# Shaping an antibody against an XRE family transcriptional regulator

The antibody Fv in this tutorial covers a mostly helical surface of an XRE family transcriptional regulator, where lysines, arginines and glutamates lie alongside a few nonpolar side chains.

Target sequence: MFITFKVGKCRIPELCKKRGISLSQLAAMVGVSKTQMSDYVSLRNLPSIERTYNIAMMLGCAPEDLYEWIEVSDSNTEG

Starting antibody: VH: QITLKESGPTLVKPTQTLTLTCTVSGFSLTSYNVNWIRQPPGKALEWLGVIWADGDKTYNAAFMSRLTITKDNSKNQVVLTMNNMDPVDTATYYCAREGETPYDLAMHYWGQGTLVTVSS VL: DIQMTQSPSSLSASVGDRVTITCKASQDVIQYLAWYQQKPGKAPKLLIYDASTRATGVPDRFSGSGYGTDFTFTISSLQPEDIATYFCQQVLVAPDTFGQGTKLEIK

HC and LC mark the antibody's heavy and light chains, each numbered sequentially rather than by an antibody scheme. Every step mutates the template, meaning the best design so far. All structures and outcomes here are computed predictions, untested by experiment.

## 1. HC D54G and LC Y32F

Do you think HC D54G with LC Y32F pushes predicted affinity up or down? Far down.

In the template, HC Asp54 in CDR-H2 forms a salt bridge with target Lys18. LC Tyr32 in CDR-L1 rests on target Pro13 and Val41 and hydrogen-bonds to the Cys10 backbone. The mutations remove a charge and a hydroxyl, and no reliable binding pose emerges. Either loss could be responsible.

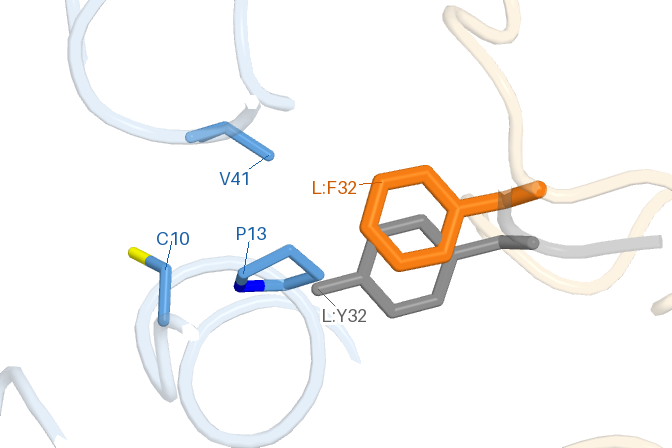
LC Y32F beside target Cys10, Pro13 and Val41, with the old side chain gray, the new one orange and target residues blue. Each close-up shows one of several predicted models, with close polar atoms joined by dashes; a bond that most other predictions lack is treated as absent in the text.

## 2. HC W52E and HC L105D

Is the HC W52E, HC L105D variant a stronger predicted binder than the template? No, much weaker.

HC Trp52 lies against target Glu14, Lys17 and Lys18, and HC Leu105 in CDR-H3 also meets Glu14. The variant cannot be placed confidently, perhaps because two acids replace nonpolar surface beside a glutamate.

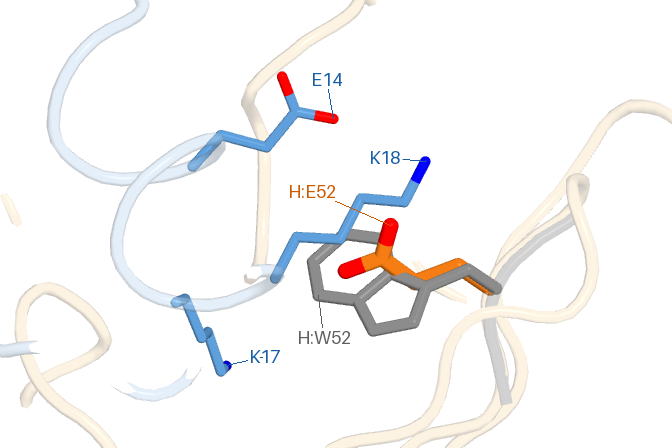
HC W52E, overlaid on the template's pose, near target Glu14, Lys17 and Lys18.

## 3. HC E100P and HC M107F

Relative to the template, is HC E100P with HC M107F predicted to bind more tightly or more loosely? Neither, so the template stays.

Neither CDR-H3 position steadily touches the target, before or after. Elsewhere, HC Asp104 gains a salt bridge to target Lys9, while HC Trp47 leaves target Lys17 and LC Tyr32 loses its hydrogen bond. These shifts may offset each other.

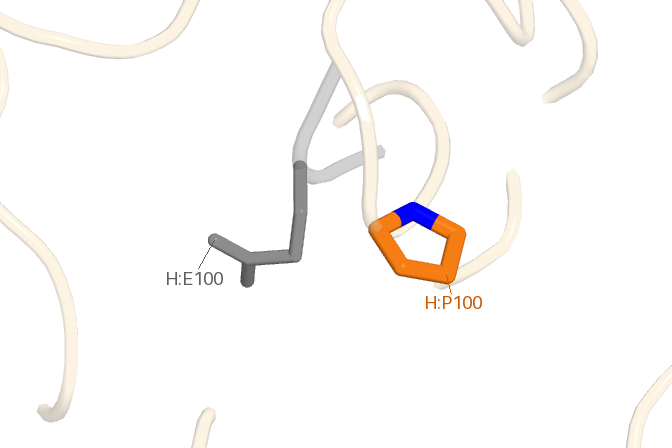
HC E100P, with no target residue close enough to draw.

## 4. HC W52F and HC Y103F

Would you call HC W52F with HC Y103F a gain or a loss for binding? A predicted gain, and both mutations enter the template.

HC Phe52 keeps the tryptophan's partners with a smaller ring. In CDR-H3, HC Phe103 retains target Lys9, Arg11 and Glu68 and adds target Cys10 and Tyr67, possibly settling closer without the hydroxyl. HC Asn33 and Pro102 gain contacts with target Glu14, and HC Leu105 with target Pro13, although the contacts lost in step 3 disappear here too. Neither mutation can take sole credit.

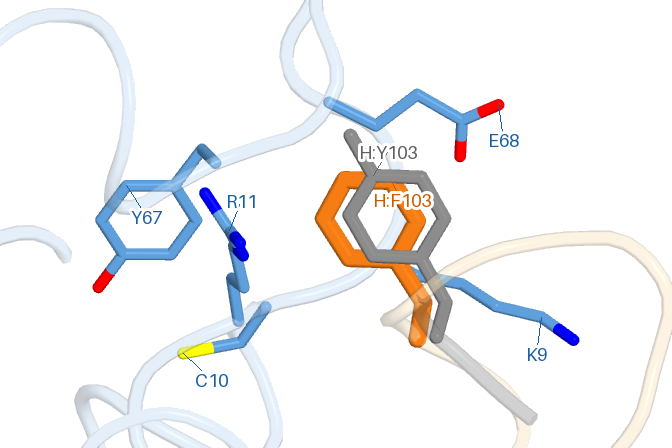
HC Y103F among target Lys9, Cys10, Arg11, Tyr67 and Glu68.

## 5. HC F52N and HC T58Y

What verdict describes the predicted effect of HC F52N with HC T58Y on binding? Decline, and a steep one.

Asparagine removes the ring covering target Glu14, Lys17 and Lys18. Bulky tyrosine replaces HC Thr58, which hydrogen-bonds to the backbone of those lysines. Lost packing or crowding could explain why no dependable pose appears.

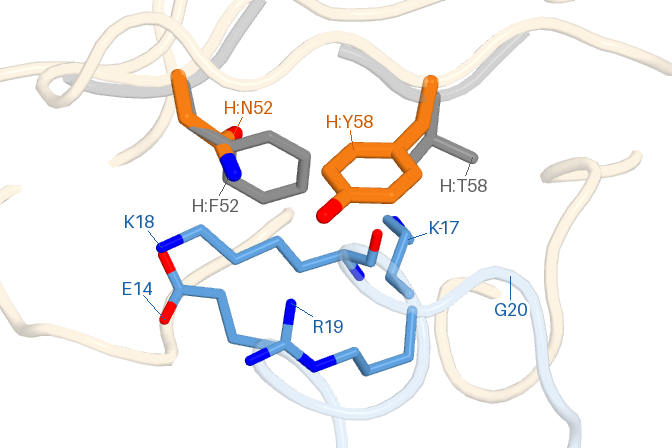
HC F52N and T58Y, overlaid on the template's pose, near target Glu14, Lys17 and Lys18.

## 6. HC L105H and LC D50W

In your opinion, does HC L105H with LC D50W move modelled affinity up or down? Sharply down.

A polar ring replaces the leucine against target Pro13 and Glu14, while tryptophan removes the CDR-L2 salt bridge to target Lys9. The resulting pose is uncertain, and the two effects cannot be separated.

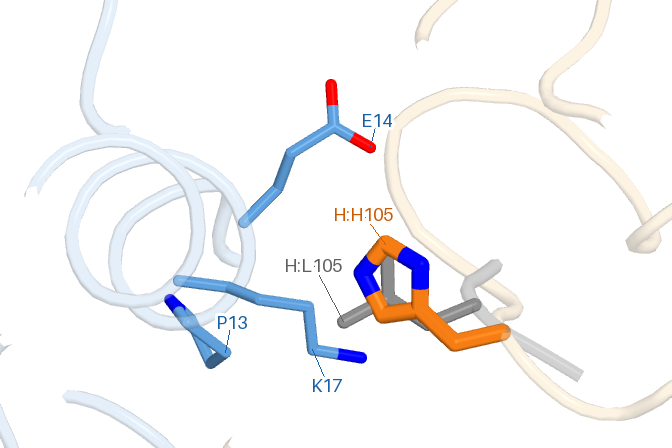
HC L105H beside target Pro13, Glu14 and Lys17.

## 7. HC F103H and LC V93D

Is HC F103H with LC V93D expected to bind more strongly than the template? Yes, and both mutations carry forward.

HC His103 gives up much of the phenylalanine's packing, but keeps target Lys9 and hydrogen-bonds to Glu68. In CDR-L3, LC Val93 only grazes target Ser22, whereas aspartate sits against it and hydrogen-bonds to the Leu23 backbone. Both new side chains offer polar groups their predecessors lack, so either could help.

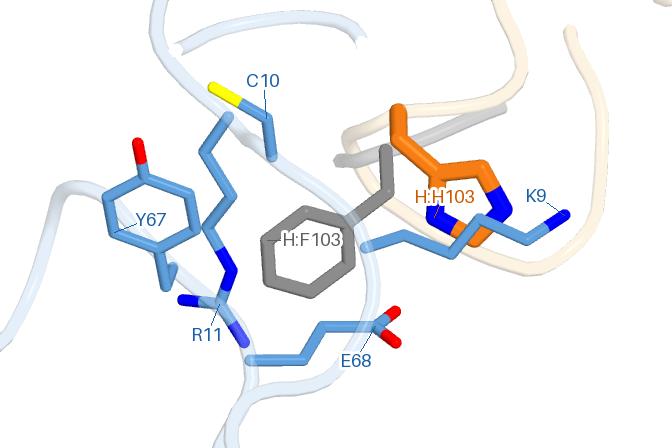
HC F103H with target Lys9, Arg11 and Glu68.

## 8. LC D93A

Does LC D93A give a tighter or a looser predicted binder than the template? Looser.

Alanine loses the contacts with target Ser22 and Leu23 and merely brushes Lys17. HC His103 also loses its bond to target Glu68. A new hydrogen bond from HC Thr58 to the target Lys18 backbone apparently cannot compensate.

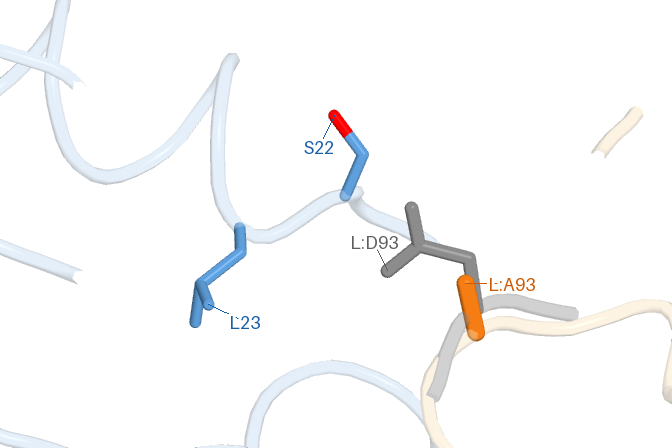
LC D93A beside target Ser22 and Leu23.

## 9. HC F52L

Is HC F52L a gain or a loss for binding, in your view? A large predicted loss.

Leucine is still hydrophobic, yet this mutation alone leaves no trustworthy pose. A flat aromatic face probably suits the long side chains of target Glu14, Lys17 and Lys18, which also fits steps 2 and 5.

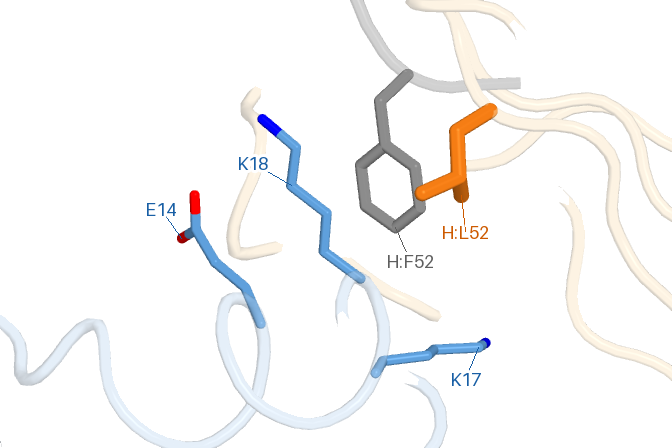
HC F52L beside target Glu14, Lys17 and Lys18.

## 10. LC S52T and LC D93S

What is the computed binding consequence of LC S52T with LC D93S? Decline.

LC position 52 has no lasting target contact with either residue. LC Ser93 hardly reaches target Ser22 and loses the Leu23 bond, making it the likelier cause. Hydrogen bonds from HC His103 to target Glu68 and from the LC Val91 backbone to target Lys17 also vanish.

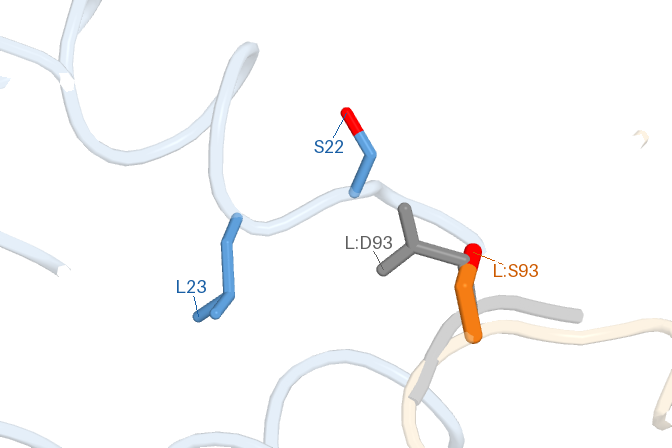
LC D93S near target Ser22 and Leu23.

## 11. HC T101Q and LC D93E

Would you expect HC T101Q with LC D93E to push affinity up or down? Neither direction, by prediction, and the template stays.

HC position 101 skims target Glu68 either way. LC Glu93 loses the aspartate's hydrogen bond and only lightly touches target Lys17, Ser22 and Leu23. Elsewhere, HC His103 gains contacts with target Glu68 while LC Asp50 loses its salt bridge. Keeping a negative charge near this lysine-rich surface may cushion the change, though the paired mutation clouds that reading.

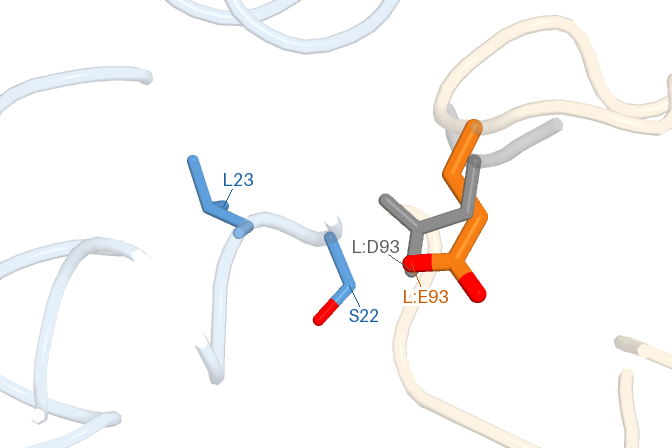
LC D93E next to target Ser22 and Leu23.

## 12. LC D93I and LC A94W

Is LC D93I with LC A94W a stronger modelled binder than the template? No, far weaker.

Isoleucine's side chain cannot hydrogen-bond to target Leu23, and tryptophan may not fit where little LC Ala94 meets target Lys17. No convincing pose is available to distinguish these explanations.

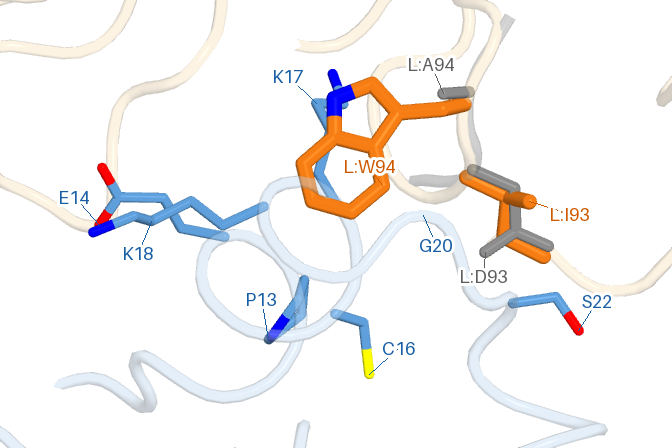
LC D93I and A94W, overlaid on the template's pose, near target Pro13, Lys17 and Ser22.

## 13. HC L105M

Compared with the template, is HC L105M predicted to bind more tightly or more loosely? More tightly, so it becomes the template.

HC Leu105 by now touches only target Glu14, whereas methionine spans Pro13, Glu14 and Lys17. Its longer, flexible side chain probably follows the helix surface better while staying nonpolar.

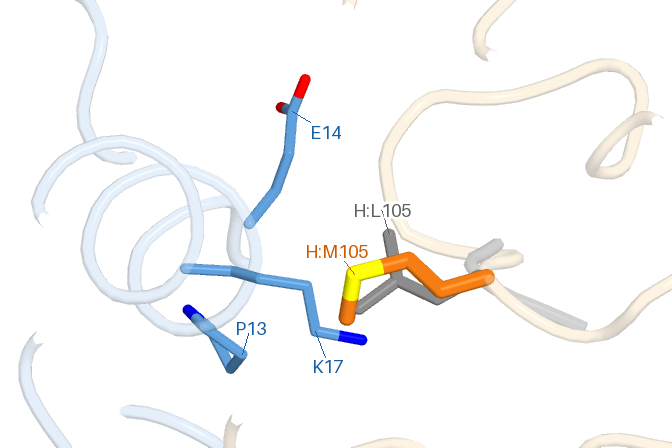
HC L105M beside target Pro13, Glu14 and Lys17.

## 14. LC D93V

Would you judge LC D93V a gain or a loss for binding? A heavy predicted loss.

Restoring the original valine keeps contact with target Ser22 but removes the bond to the Leu23 backbone. This isolates the aspartate's value and suggests that it contributes to the gain in step 7.

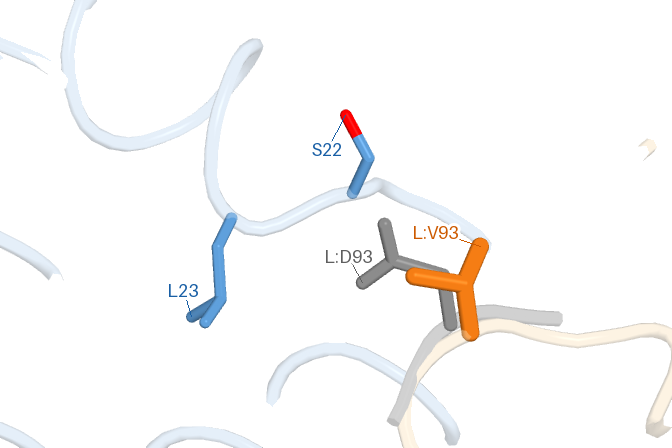
LC D93V beside target Ser22 and Leu23.

## 15. LC Q27Y

Which verdict captures the predicted effect of LC Q27Y on binding? None, so the template is kept.

LC Gln27 in CDR-L1 has no stable target contact, while tyrosine reaches target Ser24 and Lys34. The contacts do not explain why this extra packing brings no clear benefit.

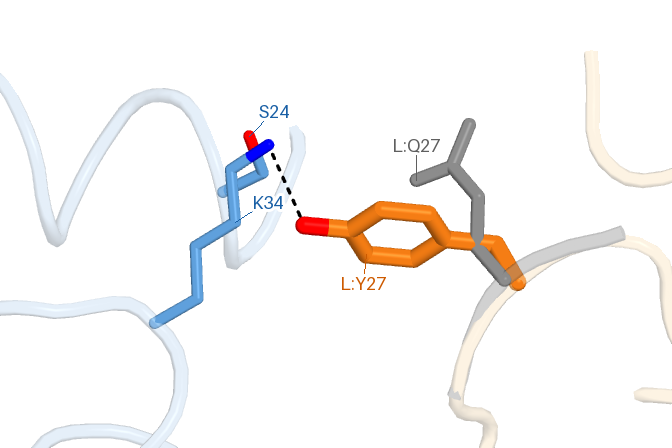
LC Q27Y with target Ser24 and Lys34.

## 16. LC D93I

Do you think LC D93I sends computed affinity up or down? A long way down.

Like valine, isoleucine rests on target Ser22 without bonding to Leu23. Nonpolar bulk seems a poor substitute for the carboxylate, even without the neighboring tryptophan of step 12.

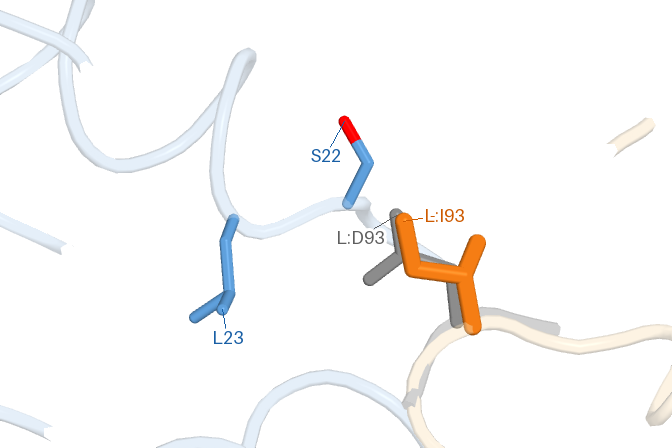
LC D93I near target Ser22 and Leu23.

## 17. HC T58D and LC L92W

Is HC T58D with LC L92W a stronger predicted binder than the template? No, much weaker.

HC Thr58 lies against target Lys17 and hydrogen-bonds to its backbone, while LC Leu92 covers target Pro13 and Leu23. Aspartate lacks the threonine's hydroxyl, and tryptophan may crowd the nonpolar patch. With no reliable pose, the cause remains open.

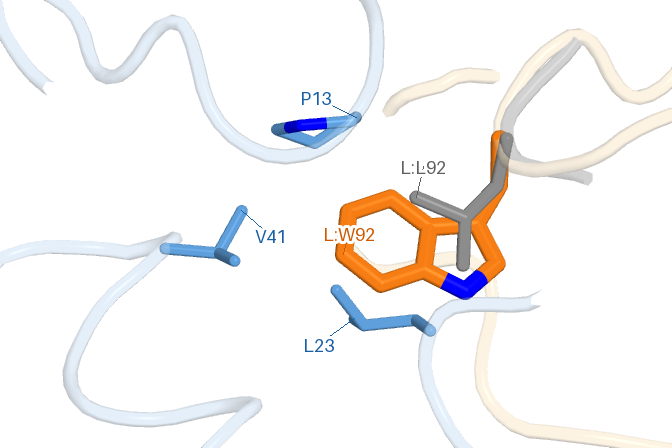
LC L92W, overlaid on the template's pose, near target Pro13, Leu23 and Val41.

## What this target wants

The best design carries HC W52F, Y103H and L105M with LC V93D. It has a confidently modelled interface and is predicted to bind far better than the starting antibody.

Its sequence: VH: QITLKESGPTLVKPTQTLTLTCTVSGFSLTSYNVNWIRQPPGKALEWLGVIFADGDKTYNAAFMSRLTITKDNSKNQVVLTMNNMDPVDTATYYCAREGETPHDMAMHYWGQGTLVTVSS VL: DIQMTQSPSSLSASVGDRVTITCKASQDVIQYLAWYQQKPGKAPKLLIYDASTRATGVPDRFSGSGYGTDFTFTISSLQPEDIATYFCQQVLDAPDTFGQGTKLEIK

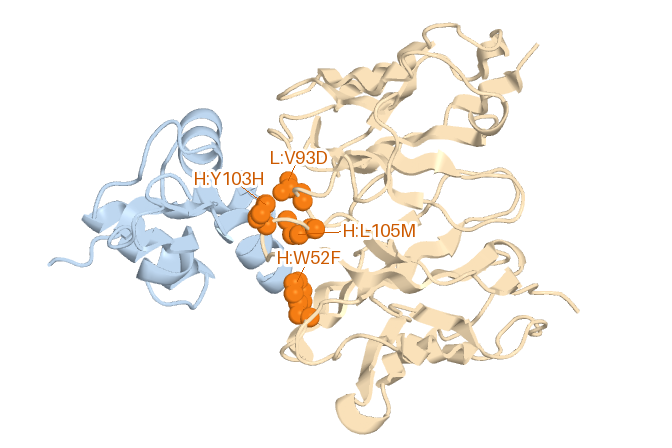
The final complex, with the target pale blue, the antibody pale orange and side chains that differ from the start as orange spheres.

The predictions favor an aromatic ring at HC 52 over target Glu14, Lys17 and Lys18, with flexible, nonpolar methionine at HC 105 reaching target Pro13. They also favor an acid at LC 93, where aspartate bonds to the target Leu23 backbone. Histidine at HC 103 sits on target Lys9, though its own contribution is unresolved.

Around these, the favored design pairs HC Asp54 and Asp56 with target Lys18, and LC Asp96 with target Lys17. LC Ile30, Tyr32 and Leu92 cover the nonpolar patch of target Pro13, Leu23 and Val41.

The predictions argue against a nonaromatic residue at HC 52 or an uncharged one at LC 93. More tentatively, since the evidence comes from paired mutations, they discourage polar residues at HC 105, replacing HC Asp54 or Thr58, and tryptophan at LC 92 or 94.